A tryptophan at the very end of the chain was the most distinctive residue of the site on the target, a gamma-glutamylcyclotransferase family protein from Comamonadaceae. Variants of a 79-residue helical minibinder were ranked against this protein, each substitution being compared with the parent sequence, the best design up to that point. All structures and effects on binding were computed from a model's assessment of the interface, and none was measured.

Target sequence: MTLLFVYGSLKEGYPNAHVNRGRRLPGEYRTAMPYPMHLVESVLPCLFLAPGKGLPVKGQLFEVDDAALAAMDALERIGEPGGYQRVAIDVVPLDAPERPVQAFVYVQDPALLEREGPHPGPIDEYTPEHAKALRW

Starting binder sequence: SKSEEELKDMFNRLMNILKANVDPDAVKVYRILQRADRRGGLSKITDADRESLDEIAEKHADDPDMREAFELIDELAAQ

The two are predicted to dock like this:
């Protein structure tokens, strides 16, 4: 079993939650360090691997097995050009920030923000209002 | 030729078939179509993604739900 922090469309109640077959741990979490999160092309929530920049990002923590990871890696195009990387970071419970937990997270290369936009951000949370732009 | 509403209904059916399947290949097809739709339709599928779709279709040729999905893809692409 592996811990996975999700901040975007894979969150419980969000457009791609059906791909996430993990078990949600109780509560809300955030990244321990700031990271830039932008809505790439005004639609796609992407966390960028630039620790110390942007904002602490709110999300959810899941316990996942290999099958759940394989499905989510496929959604995030792991190993493909322009796809995400899966890296380990520290996250903290919002109600107990002194108790960090290491978890995997999907991140993009910050160089992708230089592509033609718009890429609104940085933001600290992907919300239901943001998710309305993602029709599927 | 099919109406815009009929094409939208076909696409929604296709996406619902794929959404019910968590096989990584079905998820990959779902992501390809999601991106194409956002960009203006199935004509926006790249050559690289079309090659991936062909490989997945062949690999899953004996799966009835995947066959139905790829029949819908072919039908939508012919419009």
């Amino acid at each position: 079993m592996t811990l996975l922090f999700v901040y975007g469309s894979l969150k419980e109640g969000y457009p791609n939650a059906h791909v996430n077959r993990g078990r949600r741990l109780p509560g809300e979490y955030r990244t321990a360090m700031p990271y830039p999160m932008h809505l790439v092309e005004s639609v796609l929530p992407c966390l960028f691997l630039a620790p110390g920049k942007g904002l602490p990002v709110k999300g959810q923590l899941f316990e996942v097995d290999d099958a759940a990871l394989a499905a989510m890696d496929a959604l995030e195009r792991i190993g493909e050009p322009g796809g995400y990387q899966r890296v380990a970071i520290d996250v903290v419970p919002l109600d107990a920030p002194e108790r960090p937990v290491q978890a995997f997270v999907y991140v993009q290369d910050p160089a992708l923000l230089e592509r033609e936009g718009p890429h609104p951000g940085p933001i600290d949370e992907y919300t239901p209002e943001h998710a309305k732009a993602l029709r599927w | 030729s099919k109406s815009e509403e009929e094409l939208k209904d076909m696409f929604n059916r296709l996406m619902n078939i794929l959404k019910a399947n968590v096989d990584p290949d079905a998820v990959k097809v779902y992501r390809i179509l999601q991106r194409a739709d956002r960009r203006g339709g199935l004509s926006k599928i790249t050559d690289a993604d079309r090659e991936s779709l062909d490989e997945i279709a062949e690999k899953h040729a004996d799966d009835p739900d995947m066959r139905e999905a790829f029949e819908l893809i072919d039908e939508l692409a012919a419009q």

## Trial 1: Arg35

Changing arginine 35 to aspartate, in the binder's second helix, left the ranking about the same, and the parent sequence was kept. The substitution reversed a charge, but neither version could be placed reliably on the target, so no contacts could be compared.

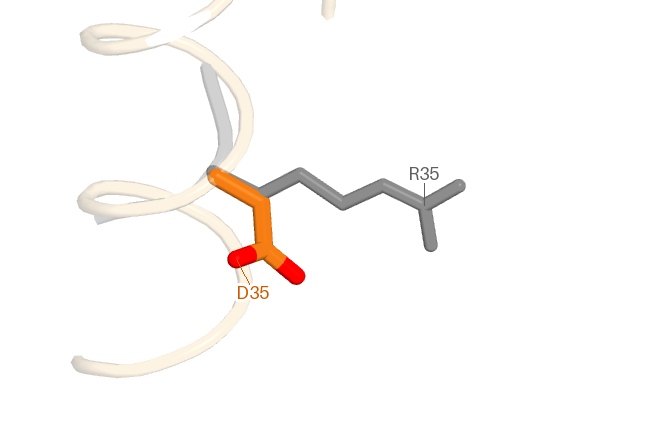
Arginine 35 (gray) to aspartate (orange), with the old binder laid onto the new pose; target residues, otherwise blue, were too distant to draw. Each close-up shows one of several predicted models, with close polar atoms joined by dashes; the text counts only contacts that most of the models share.

## Trial 2: Gln34

The substitution of glutamine 34 to tyrosine, also in the second helix, ranked worse and was dropped. A flexible amide gave way to a bulky aromatic ring, but with both binding modes uncertain, no particular contact could be blamed.

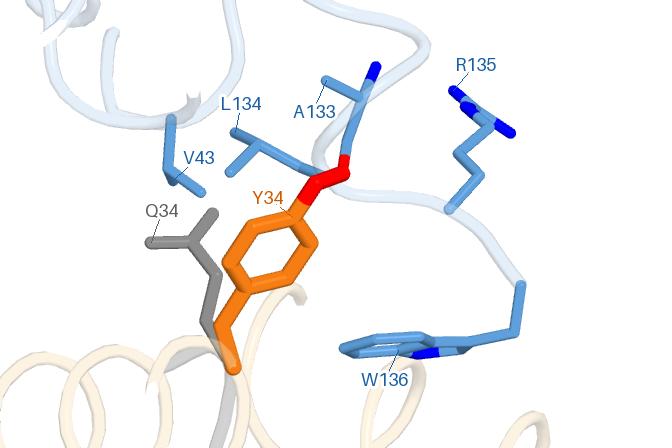
Glutamine 34 to tyrosine, with the old binder laid onto the new pose, near target Val43, Leu134, Arg135 and Trp136.

## Trial 3: Asn12

For asparagine 12 to leucine, in the binder's first helix, the predicted effect was negative. Leucine is similar in size but has no side-chain hydrogen-bonding groups. That may have mattered, although neither complex was modelled firmly enough to tell. Asparagine stayed.

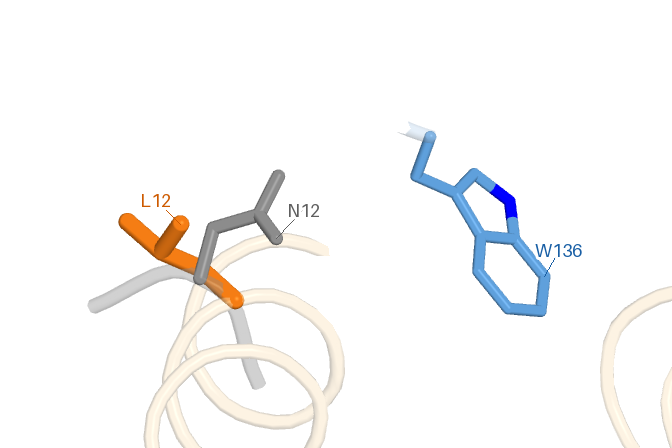
Asparagine 12 to leucine, beside target Trp136.

## Trial 4: Lys19

Changing lysine 19 to serine, later in the first helix, was expected to reduce affinity and was not kept. Serine removed both a positive charge and a long aliphatic stem. Without a dependable pose for either binder, the cause remained open.

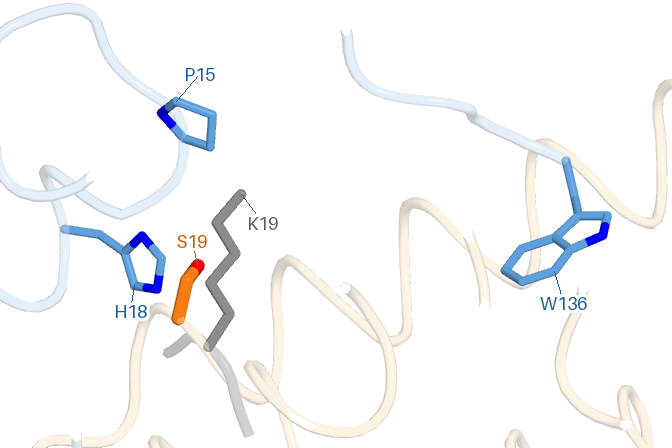
Lysine 19 to serine, with target Pro15, His18 and Trp136.

## Trial 5: Arg31

With arginine 31 changed to tryptophan, the binder was predicted to bind more weakly, and the parent sequence stood. A rigid, neutral ring replaced a flexible cation on the second helix, but both placements were too doubtful to show what either touched.

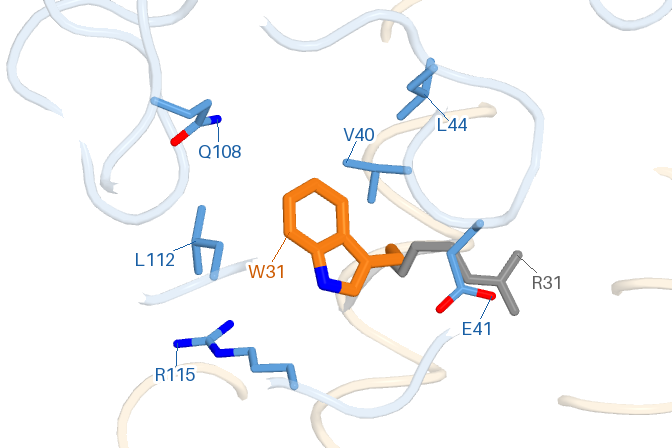
Arginine 31 to tryptophan, with the old binder laid onto the new pose, near target residues including Val40, Glu41 and Leu44.

## Trial 6: Lys19

Lysine 19 to histidine ranked worse and was set aside. Like serine, histidine is shorter than lysine and largely uncharged, which suggested that reach or charge was useful here. The models were again too uncertain to confirm this.

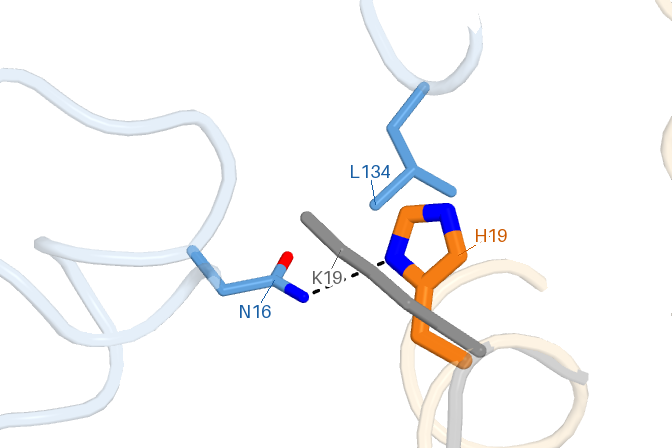
Lysine 19 to histidine, with the old binder laid onto the new pose, near target Asn16 and Leu134.

## Trial 7: Tyr30

Trimming tyrosine 30 to alanine had a negative predicted effect, so tyrosine was retained. The binder's second helix lost an aromatic surface and a hydroxyl together, though with no settled pose before or after, neither loss could be tied to the target.

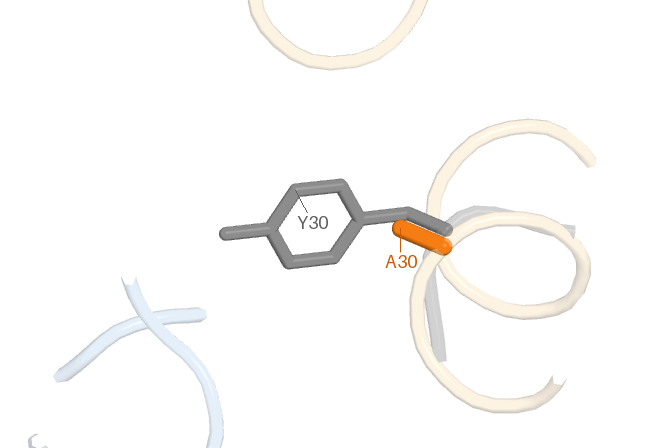
Tyrosine 30 to alanine, with the old binder laid onto the new pose and no target residue near enough to draw.

## Trial 8: Ile73

The variant changing isoleucine 73 to leucine, in the binder's fourth helix, was predicted to bind worse and was discarded. These side chains differ only in branching, so altered packing within the binder was one possibility. No trustworthy contacts were available to explain the result.

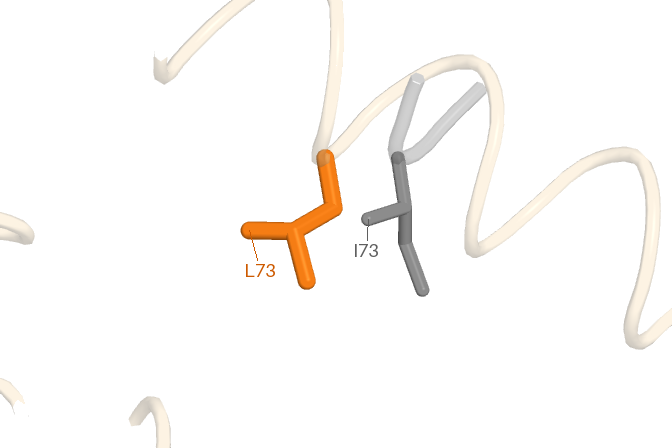
Isoleucine 73 to leucine, with no target residue near enough to draw.

## Trial 9: Binder Asn16

Changing the binder's asparagine 16 to glutamate was expected to enhance affinity, and this variant became the parent sequence. The binder now took a well-defined position on the target, yet Glu16, in the first helix, made no consistent contact with it. The benefit may therefore have been indirect: glutamate favors helices more than asparagine does and could have steadied this segment.

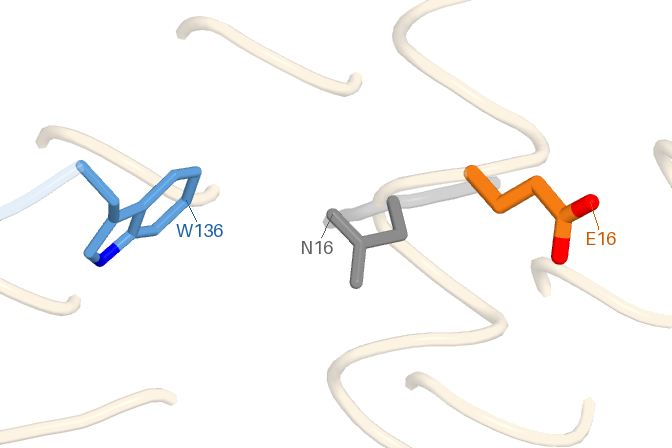
Asparagine 16 to glutamate in the binder, with target Trp136.

## Trial 10: Asp37

Aspartate 37 to lysine ranked worse than the new parent sequence and was not adopted. On the binder's second helix, Asp37 had formed a salt bridge and a backbone hydrogen bond with target Arg135, and had both hydrogen-bonded to and rested against target Trp136. The lysine variant had no reliable placement. Putting a positive charge where an acid had paired with arginine plausibly turned attraction into repulsion.

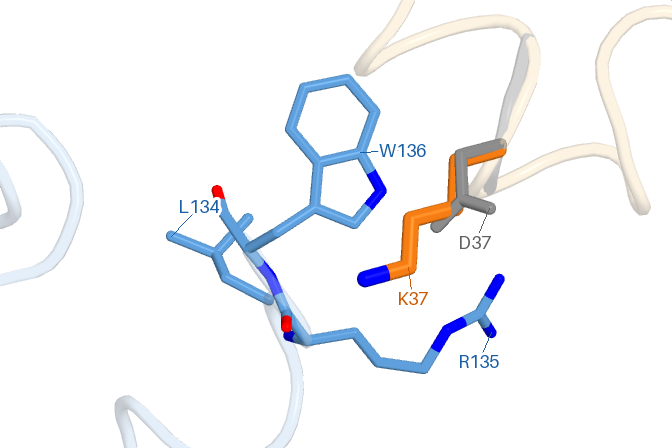
Aspartate 37 to lysine, with the variant laid onto the earlier design's pose, near target Leu134, Arg135 and Trp136.

## Trial 11: Arg31

For arginine 31 to proline, the predicted effect was strongly negative, and arginine was kept. Binder Arg31 had hydrogen-bonded to the backbone of target Ala74, lain against Leu75 and Arg77, and formed a salt bridge with Glu80, despite the nearby positive charge of Arg77. With proline, the pose became uncertain. Proline could not supply those polar interactions and, lacking a backbone amide hydrogen, probably also distorted the second helix.

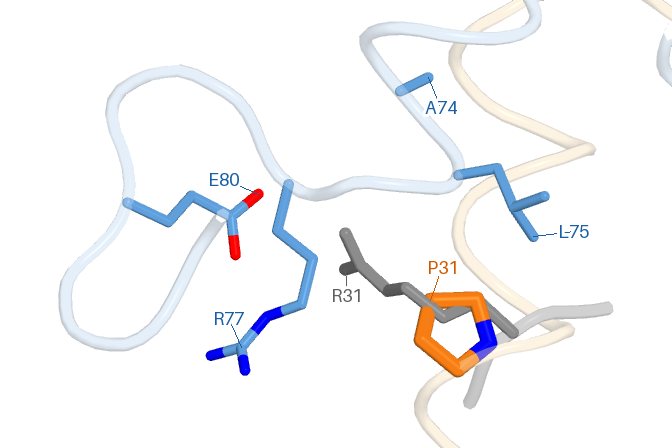
Arginine 31 to proline, with target Ala74, Leu75, Arg77 and Glu80.

## Trial 12: Leu33

Changing leucine 33 to methionine gave a binder predicted to bind far more weakly, leaving the parent sequence in place. Leu33, on the second helix, had leaned against target Trp136, whereas the variant could not be positioned with confidence. Branched leucine may have fitted the ring or the binder's own core better than flexible methionine, but that contact hardly explained so large an effect.

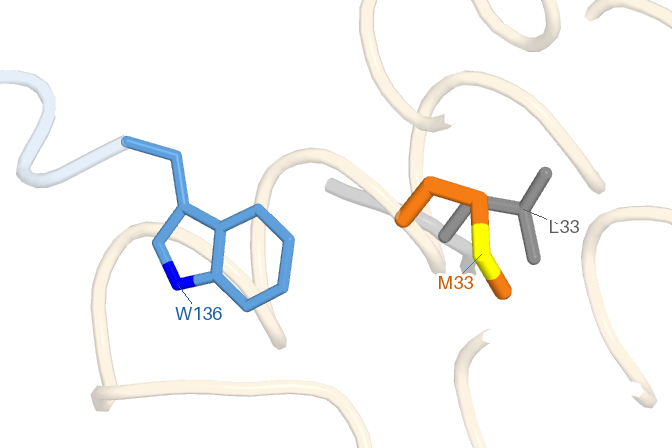
Leucine 33 to methionine, beside target Trp136.

## Trial 13: Val27

Valine 27 to tryptophan ranked far worse and was rejected. Early in the binder's second helix, Val27 had nestled into a hydrophobic patch formed by target Val19, Ala71, Ala74 and Leu75. No clear binding mode survived the substitution. Although tryptophan is also hydrophobic, it was probably too large for a space that suited compact valine.

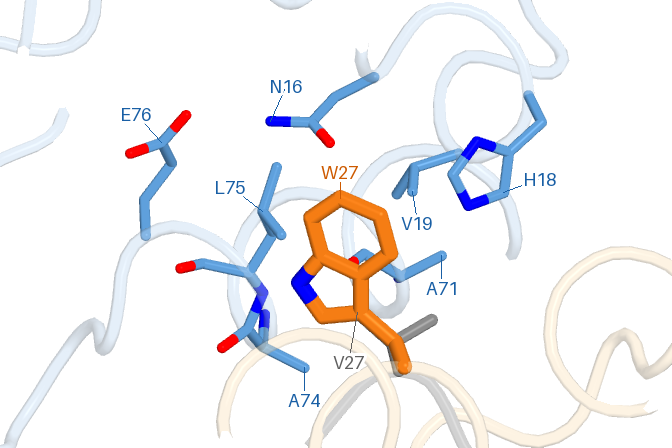
Valine 27 to tryptophan, with the variant laid onto the earlier design's pose, among target residues including Val19, Ala71, Ala74 and Leu75.

## Trial 14: Arg35

Arginine 35 to aspartate, now made alongside Glu16, produced a binder predicted to bind far more tightly, which became the parent sequence. Binder Arg35 had held its positive charge close to target Arg77, while Asp35 only grazed that residue, so relief of repulsion was the likelier benefit.

Contacts also shifted elsewhere. Binder Arg31 gained a salt bridge with target Glu76, and binder Lys28 gained one with target Glu80 while approaching the like charge of Arg77. Target Trp136 lost its packing with binder Leu33 and its hydrogen bond with binder Asp37. The same substitution had been neutral in trial 1, suggesting that this charge mattered only once the binder was seated beside Arg77.

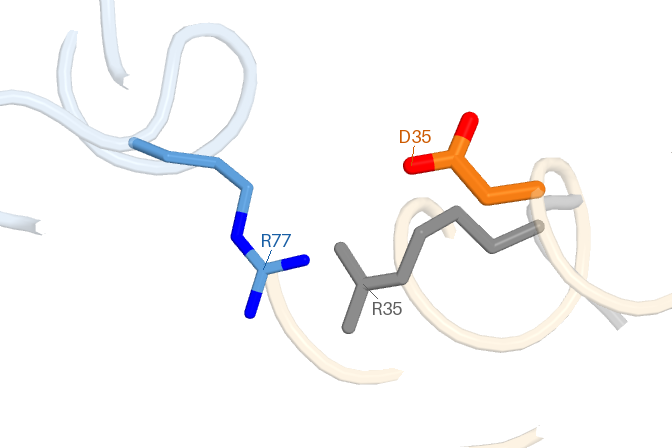
Arginine 35 to aspartate, beside target Arg77.

## Trial 15: Lys44

Changing lysine 44 to alanine left predicted binding essentially unchanged, and the substitution was not carried forward. Neither side chain at this binder loop position engaged the target consistently, which fitted the neutral result. A salt bridge appeared between binder Asp35 and target Arg77 without improving the ranking.

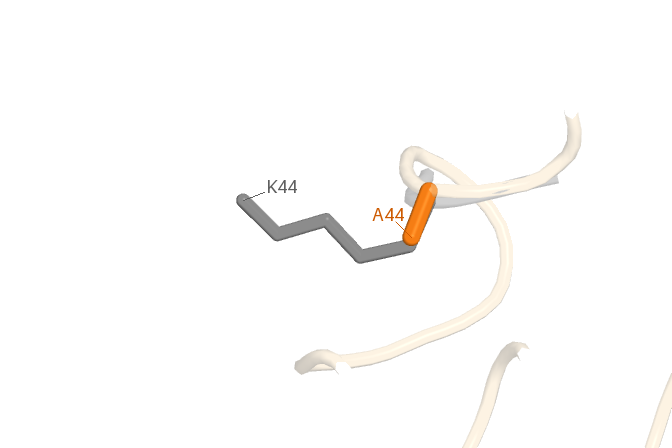
Lysine 44 to alanine, with no target residue near enough to draw.

## Trial 16: Asn12

Asparagine 12 to valine was expected to reduce affinity sharply, and asparagine remained. Binder Asn12 had hydrogen-bonded to target Trp136, and the valine variant lacked a dependable pose. Leucine had also ranked worse here, so the position appeared to need a polar group. Valine's branching next to the backbone may additionally have strained the first helix.

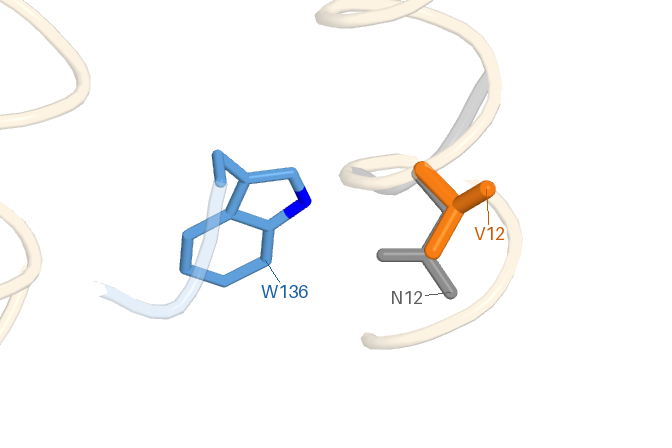
Asparagine 12 to valine, with the variant laid onto the earlier design's pose, beside target Trp136.

## The resulting design and its interface

The best design was that of trial 14, which combined asparagine 16 to glutamate with arginine 35 to aspartate. It ranked far better than the starting design, and its interface was predicted with confidence.

Final binder sequence: SKSEEELKDMFNRLMEILKANVDPDAVKVYRILQDADRRGGLSKITDADRESLDEIAEKHADDPDMREAFELIDELAAQ

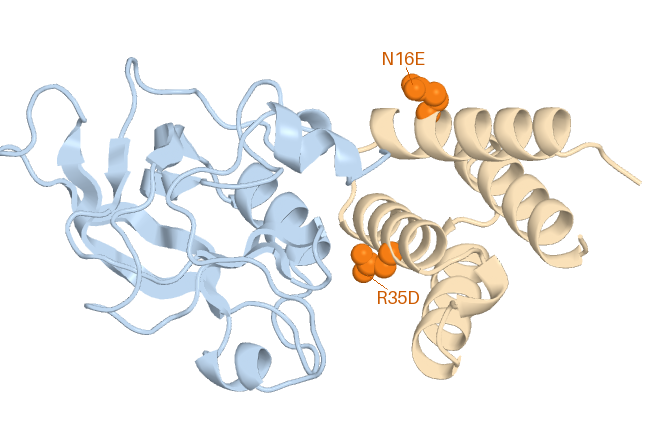
The whole final complex, with the target pale blue, the binder pale orange and the side chains that differ from the start as orange spheres.

The binder's second helix carried most of the modelled interface. Val27 sat against target Val19, Ala74 and Leu75, with binder Pro24 on target Ala70. Tyr30 contacted target His18, Leu75 and Trp136, Gln34 met target Leu134, and both hydrogen-bonded to target Asn16. Arg31 lay along target Leu75 and Arg77, bonding to the Leu75 backbone and pairing with Glu76. Binder Arg38 and Arg39 formed salt bridges with target Glu41, and Arg38 also covered target Val43 and Leu44.

From the binder's first helix, Phe11 and Met15 pressed against target Trp136 while Asn12 hydrogen-bonded to it. Binder Lys19 and Val22 rested on target His18 and Arg21, respectively. From the third helix, Asp49 paired with target Arg77, although it lay near the like-charged Glu80.

The predictions thus favored a binder that met Trp136 with hydrophobic side chains and a polar amide at position 12, and that offered a compact hydrophobic residue at 27, tyrosine at 30, glutamine at 34 and a long lysine at 19. They favored positive charges at 28, 31, 38 and 39, facing the target's glutamates, but aspartate over arginine at 35, near target Arg77, once glutamate occupied position 16. Leu33, Asp37 and Ile73 were preferred to the replacements tried, although none was among the final contacts. The changes to avoid, by these predictions, were large rings at 27, 31 or 34, proline at 31, aliphatic side chains at 12, and a positive charge at 35 or 37 beside the target's arginines.